# Mutating a nanobody against a DUF5615 protein

The target is a DUF5615 domain-containing protein from Ginsengibacter hankyongi, or possibly one domain of it.

Target sequence: MIMQTFTIVIDVGVGRVIEEWLSQQGYNIIAISKVNPEMTDYDIIQMANKEDAIIITMDKDFGELVFKTHLPHKGILLLRLDDAVSEEKLSAIQNILPDYLAQIQNHFSVYQNGKLRIRNYTNE

Starting nanobody: QVQLVESGGGLVQAGGSLRLSCAASGRTSDIKTMGWFRQAPGKERESVAAIGWSDDFTHYADSVKGRFTISRDNSKNTVYLQMNSLKPEDTAVYYCAATDIDFDYDPEDFDYWGQGTQVTVSS

In silico complex, binder last:
Amino acid sequence: MIMQTFTIVIDVGVGRVIEEWLSQQGYNIIAISKVNPEMTDYDIIQMANKEDAIIITMDKDFGELVFKTHLPHKGILLLRLDDAVSEEKLSAIQNILPDYLAQIQNHFSVYQNGKLRIRNYTNE
Amino acid sequence: QVQLVESGGGLVQAGGSLRLSCAASGRTSDIKTMGWFRQAPGKERESVAAIGWSDDFTHYADSVKGRFTISRDNSKNTVYLQMNSLKPEDTAVYYCAATDIDFDYDPEDFDYWGQGTQVTVSS
Repeated sequence: MIMQTFTIVIDVGVGRVIEEWLSQQGYNIIAISKVNPEMTDYDIIQMANKEDAIIITMDKDFGELVFKTHLPHKGILLLRLDDAVSEEKLSAIQNILPDYLAQIQNHFSVYQNGKLRIRNYTNE
Repeated sequence: QVQLVESGGGLVQAGGSLRLSCAASGRTSDIKTMGWFRQAPGKERESVAAIGWSDDFTHYADSVKGRFTISRDNSKNTVYLQMNSLKPEDTAVYYCAATDIDFDYDPEDFDYWGQGTQVTVSS
């Protein structure tokens, strides 16, 4: 069996507790806050595609961009966690990634109101 | 709770147009996505179109792209489906539905449903 390290791009606003936990799990982390916090959502998607990475974000503008433009991506996990504290954000990630990382790859996924929904990307 | 009331269905000749309306009432502040779904006799319910309640999200089934347009009027808590160039294959009961999930168009994700309105397209 060949073990493969997953690269995860983490958008501004997701939080350092989550970044740290993901790094401890052995993921290769690219934190937008450290690379360039002024990157547009379009540029973040292009960078993640070059890195073969999923994107974790709390910014629903990623959804509006993807569904309007049909930009190709390697997976986007949108956390819609209104007013969540760091512990709640971390708990969501801990419940999602160990079980669903493979299904999230190449899909637009939304975690909202306690539900994870994995969308098929549609070219139509 | 959210109540949804559809109107505008009917009988129309192929090539014709209809406009469906769906008025939402009750606790509408939790709605994130509204959608139109349809079910023909003997078939599974399928997505037709979806629209974000307060953003620019729209989604259309391939079979209706270019012919149907979903829109909303938040001042009236109402969603519309303009159906142009209707075909006999569009004959179905059309349902309005709402969910508290963003960017959604899977009927299994919708919690609130209208009673449906019949659209019949004669050849």

The site spans helices, strands and loops. It combines hydrophobic target residues (F67, L78, F108, V110) with many basic ones (K60, R80, K115, R117, R119). All structures and outcomes here are computed, and none has been tested experimentally.

Numbering is sequential along each chain, and residues belong to the nanobody unless marked as the target's. The starting design, the first running best, meets the site through CDR2 (D55, F57) and a CDR3 stretch from D100 to D111.

## Trial 1: H59F + I101N + D106L

Predicted affinity increases with H59F + I101N + D106L, which becomes the running best. In CDR2, F59 reaches target Y121, whereas histidine had no stable partner. In CDR3, N101 trades packing against target Q112 and K115 for a hydrogen bond to target N113. Position 106 stays unengaged, while D104 gains a salt bridge to target R117. Any of these gains could contribute.

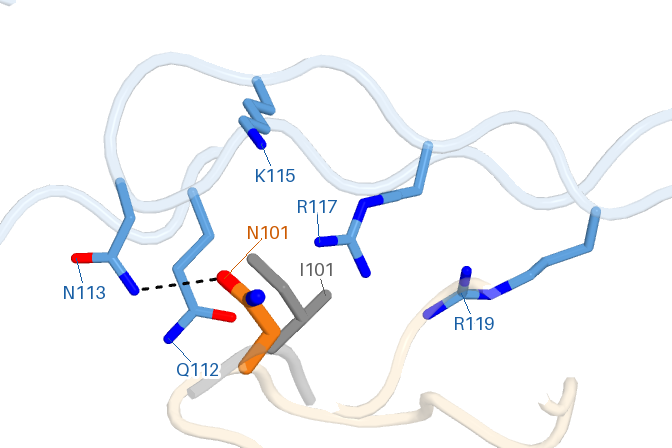
I101N near target Q112, N113 and K115, with the old side chain gray, the new orange and target residues blue. Only one of the repeated predictions is pictured each time, with dashes for its possible hydrogen bonds; the text goes by what most predictions agree on, which may be fewer bonds.

## Trial 2: F57A + F59L + Y105E

F57A + F59L + Y105E ranks far lower than the running best. The variant has no reliable placement. It removes rings that lay against target F67, R119 and Y121, so lost aromatic packing is a plausible cause.

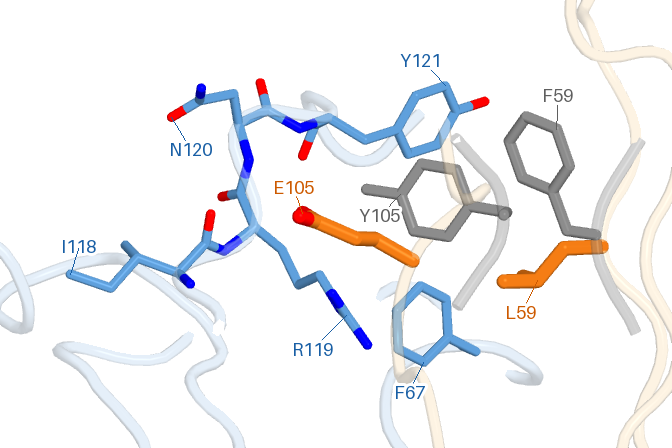
Y105E and F59L, overlaid on the earlier pose, near target F67, R119 and Y121.

## Trial 3: N101D + F103L + D109E

Computed binding goes down sharply with N101D + F103L + D109E, and the pose becomes uncertain. F103 had nestled among target K60, G63, E64, F67, L78 and F108, a pocket that leucine may underfill. The other mutations add charge beside target N113 and lengthen the acid that paired with target R117 and R119.

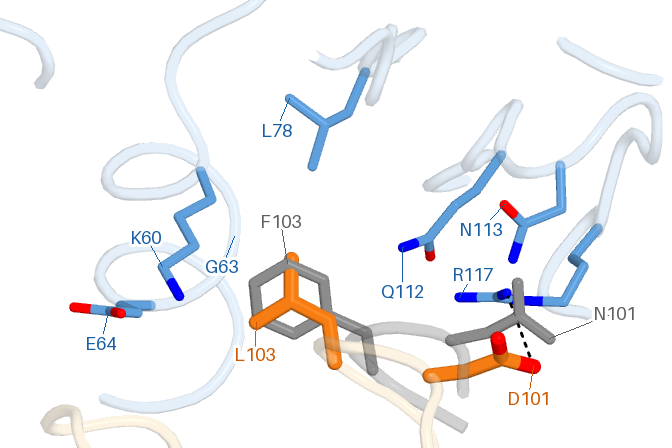
F103L and N101D near target K60, E64, L78 and N113.

## Trial 4: N101M + D104L + L106I

N101M + D104L + L106I is superior by the score and is carried forward. M101 gives up the hydrogen bond to target N113 but lies across target V110, Q112, K115 and R117. L104 replaces salt bridges to target R117 and R119 with packing against that R117, and I106 now touches target R119. D100 and D111 gain salt bridges to target K115.

Lysine and arginine have long nonpolar stems, which may explain why hydrophobic side chains suit these basic strands.

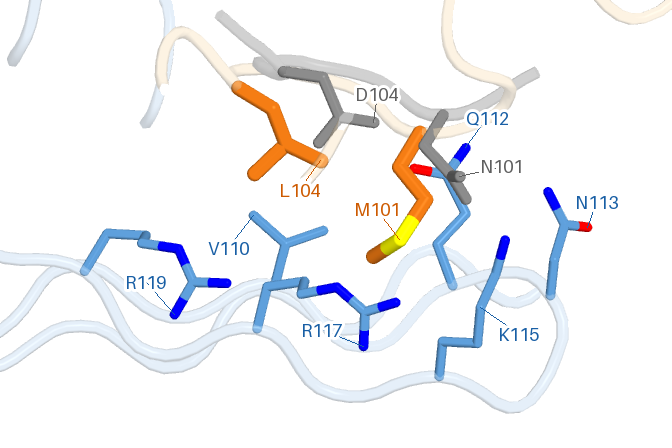
N101M and D104L near target V110, Q112, K115 and R117.

## Trial 5: F59W + Y105F + F110Y

F59W + Y105F + F110Y ranks higher and becomes the running best. Position 105 loses its hydroxyl and its hydrogen bond to the target N120 backbone, but now rests against target Y121 as well as target F67. Position 59, by now disengaged, and position 110 make no lasting contact before or after.

Elsewhere, F57 meets target E64, D102 packs against target K60, and the F103 backbone bonds to target Y121. The loops may be settling more snugly, though no single mutation can be credited.

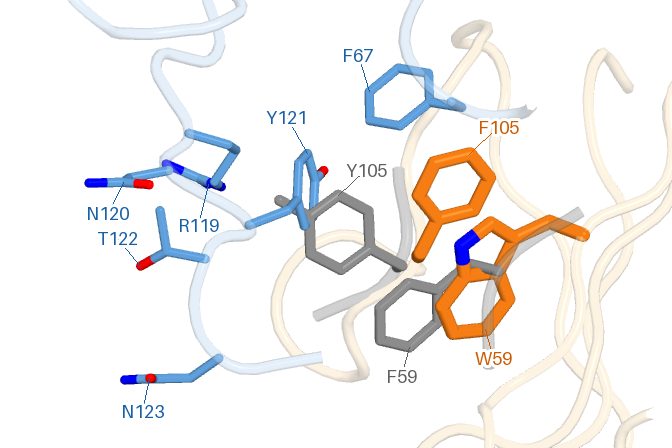
Y105F and F59W near target F67, N120 and Y121.

## Trial 6: F57Y + D102V + D109N

F57Y + D102V + D109N is expected to hurt greatly. No dependable complex emerges. D102 had paired with target K60 and R80, and D109 with target R117 and R119, so neutralizing both probably sacrifices charge complementarity. The effect of the new hydroxyl at 57 cannot be separated.

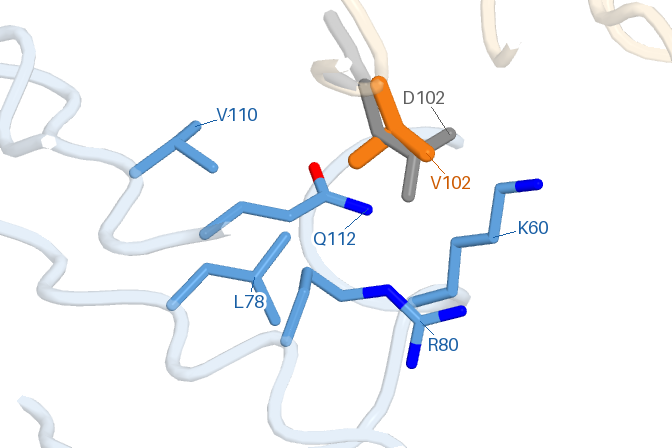
D102V, overlaid on the earlier pose, near target K60, R80 and Q112.

## Trial 7: D100Q + D102N + F103Q

Predicted affinity decreases steeply with D100Q + D102N + F103Q, leaving no trustworthy pose. Amides at 100 and 102 can still form hydrogen bonds, but cannot replace the salt bridges to target K115, K60 and R80. Polar Q103 also seems poorly suited to the pocket phenylalanine occupied.

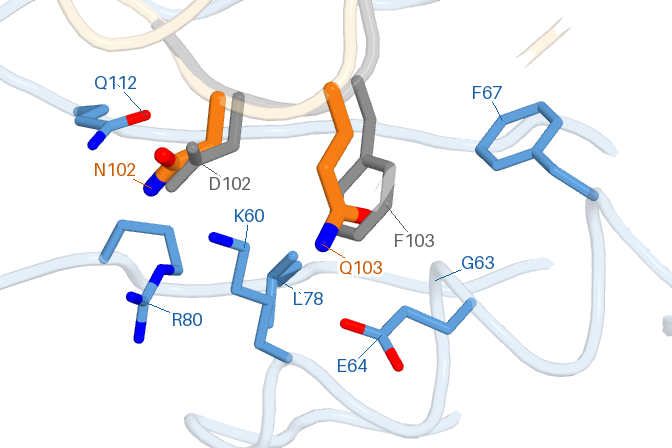
F103Q and D102N, overlaid on the earlier pose, near target K60, F67, L78 and R80.

## Trial 8: D55E + F57L + D102M

By the score, D55E + F57L + D102M is far inferior. Its placement is unresolved. Methionine cannot reproduce the salt bridges of D102 or its side-chain hydrogen bond to target Q112. Removing the ring beside target F67 and lengthening the acid near target E64 may add to the cost.

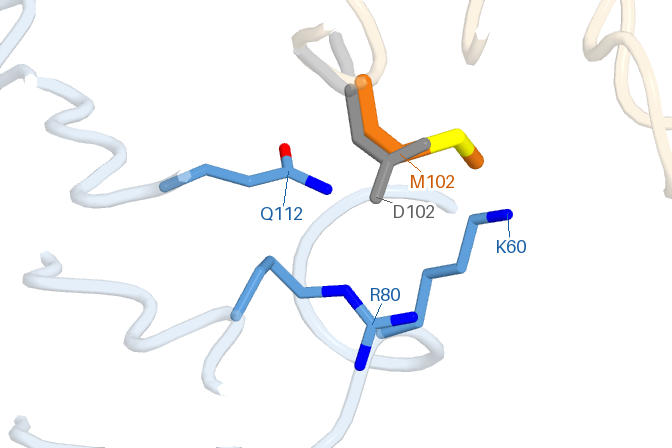
D102M, overlaid on the earlier pose, near target K60, R80 and Q112.

## Trial 9: D100N + M101I + I106D

With D100N + M101I + I106D, computed binding goes down by a wide margin. N100 keeps its backbone bond to target N113 but loses the salt bridge to target K115. The branched I101 falls short of target R117, and F103 and F105 lose contact with target Y121. D106 swaps packing for a salt bridge with target R119, which apparently does not compensate.

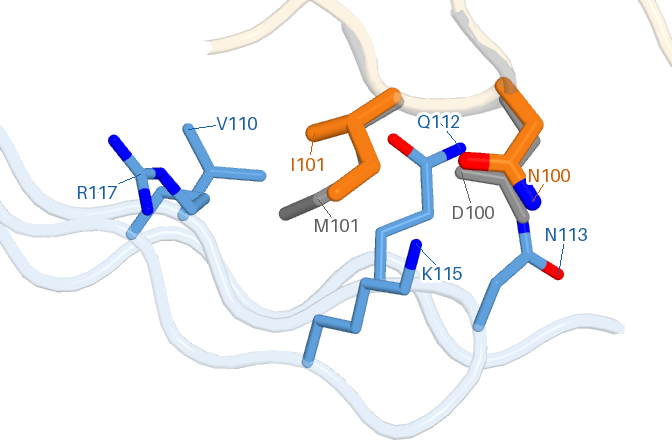
M101I and D100N near target V110, N113, K115 and R117.

## Trial 10: F57L + D102Y + I106F

F57L + D102Y + I106F ranks much lower and cannot be placed with confidence. Bulky, neutral tyrosine is probably a poor substitute for aspartate beside target K60 and R80. The mutations at 57 and 106 may also disturb packing against target F67 and R119.

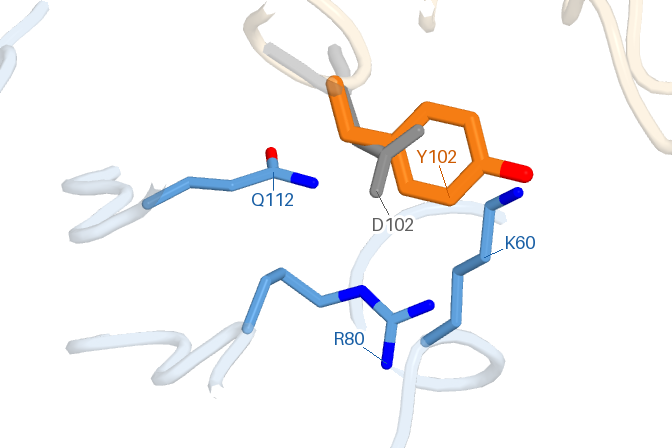
D102Y, overlaid on the earlier pose, near target K60, R80 and Q112.

## Trial 11: F103M + I106N + D109W

F103M + I106N + D109W brings a large decrease in predicted affinity. The new contacts are uncertain. Flexible methionine may fill the pocket less well than a flat ring, while the other mutations remove a hydrophobic partner of target R119 and the acid bridging target R117 and R119.

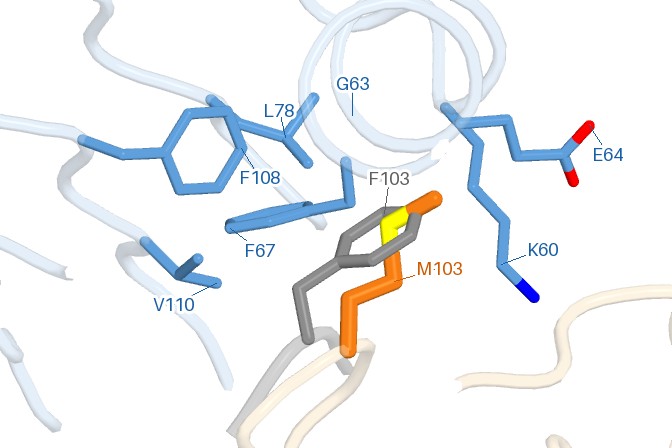
F103M, overlaid on the earlier pose, near target F67, L78 and F108.

## Trial 12: K32D + D100E + I106D

K32D + D100E + I106D is expected to hurt badly, and yields no convincing pose. K32 in CDR1 had formed a salt bridge with target D82, so reversing its charge could cause repulsion. E100 lengthens the partner of target K115, and D106 again removes hydrophobic bulk beside target R119.

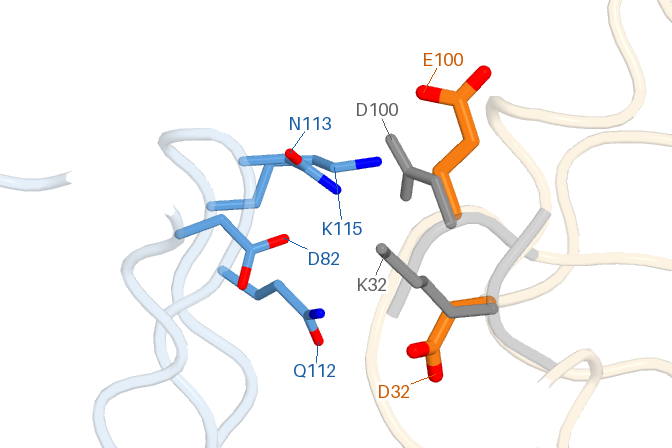
D100E and K32D, overlaid on the earlier pose, near target D82, N113 and K115.

## Trial 13: M101Y + F103I + F105M

M101Y + F103I + F105M is markedly inferior by the score, with no settled pose. Rings disappear from the pocket and from the patch at target F67 and Y121. Rigid tyrosine may also fail to follow the target strands as M101 did.

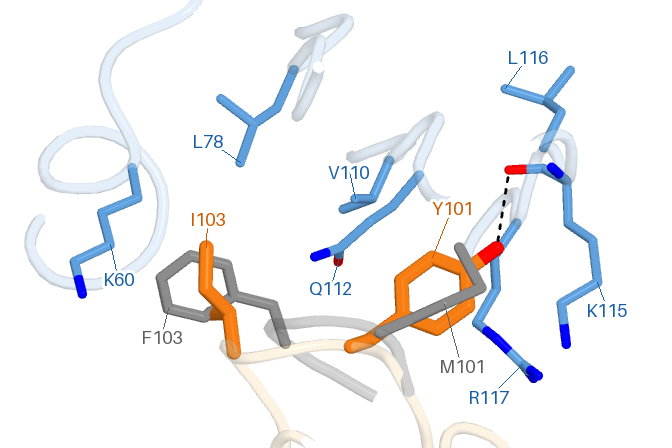
F103I and M101Y near target L78, V110, Q112 and R117.

## Trial 14: L104D + F105Y + Y110F

Computed binding goes far down with L104D + F105Y + Y110F, and the complex is poorly defined. Losing the packing of L104 against target R117, or of F105 against target Y121, may matter. Yet all three mutations restore starting residues, so contacts alone do not explain so large a drop.

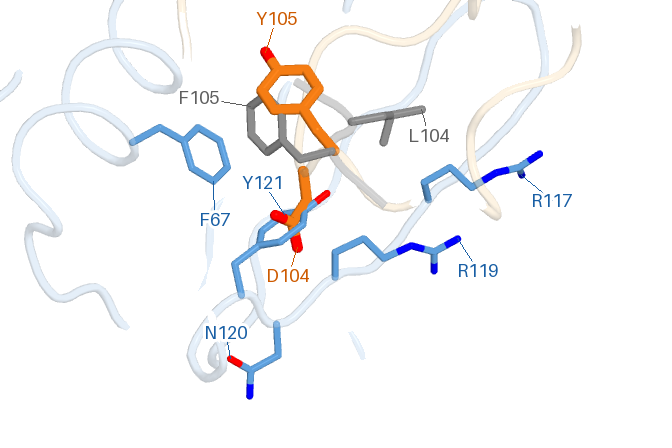
L104D and F105Y, overlaid on the earlier pose, near target F67, R117 and Y121.

## Trial 15: D55G + F105N + I106Y

D55G + F105N + I106Y ranks far lower, and its orientation is unclear. Glycine removes the acid paired with target K60, asparagine removes the ring against target F67 and Y121, and tyrosine adds bulk beside target R119. Each could contribute.

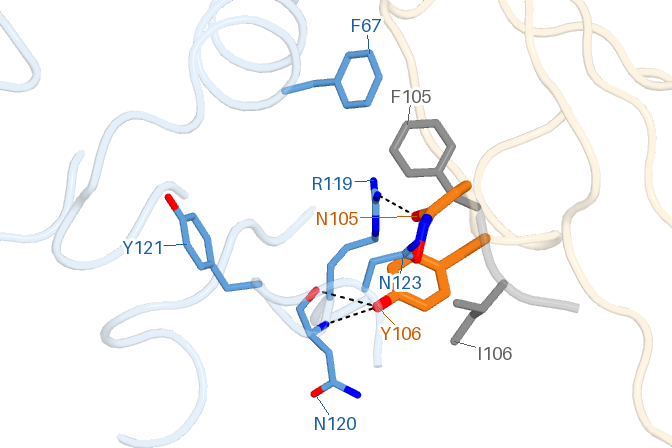
I106Y and F105N near target F67, R119 and Y121.

## The final design

The overall best is the trial 5 design, which ranks far higher than the start and has a confidently predicted interface. It carries H59W + I101M + D104L + Y105F + D106I + F110Y.

Final nanobody: QVQLVESGGGLVQAGGSLRLSCAASGRTSDIKTMGWFRQAPGKERESVAAIGWSDDFTWYADSVKGRFTISRDNSKNTVYLQMNSLKPEDTAVYYCAATDMDFLFIPEDYDYWGQGTQVTVSS

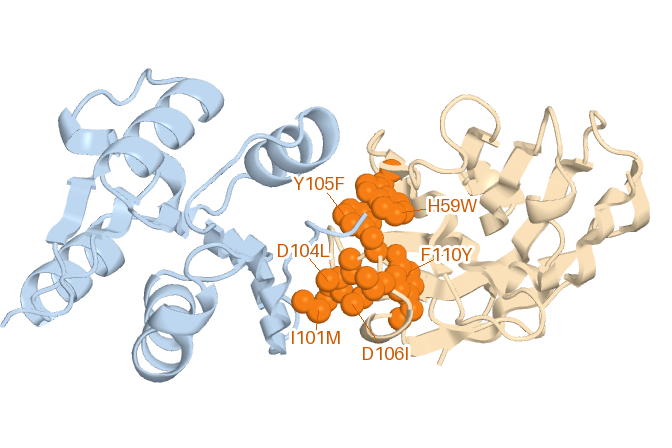
The final complex, with the target pale blue, the nanobody pale orange and side chains that differ from the start as orange spheres.

## What this target wants from a binder

The predictions favor a CDR3 that combines hydrophobic packing with well-placed acids, although grouped mutations make each positional preference an inference. Phenylalanine suits position 103, in the pocket lined by target F67, L78 and F108, and positions 57 and 105 around target F67. Flexible M101 and aliphatic L104 and I106 cover the basic strands.

Aspartate is favored at 102 for target K60 and R80, at 109 for target R117 and R119, and at 100 for target K115. D55 and K32 add salt bridges to target K60 and D82.

The predictions disfavor replacing those phenylalanines with non-aromatic residues, neutralizing those aspartates, or reversing the charge at 32. Despite the site's positive charge, they also favor keeping 104 and 106 hydrophobic over making them acidic.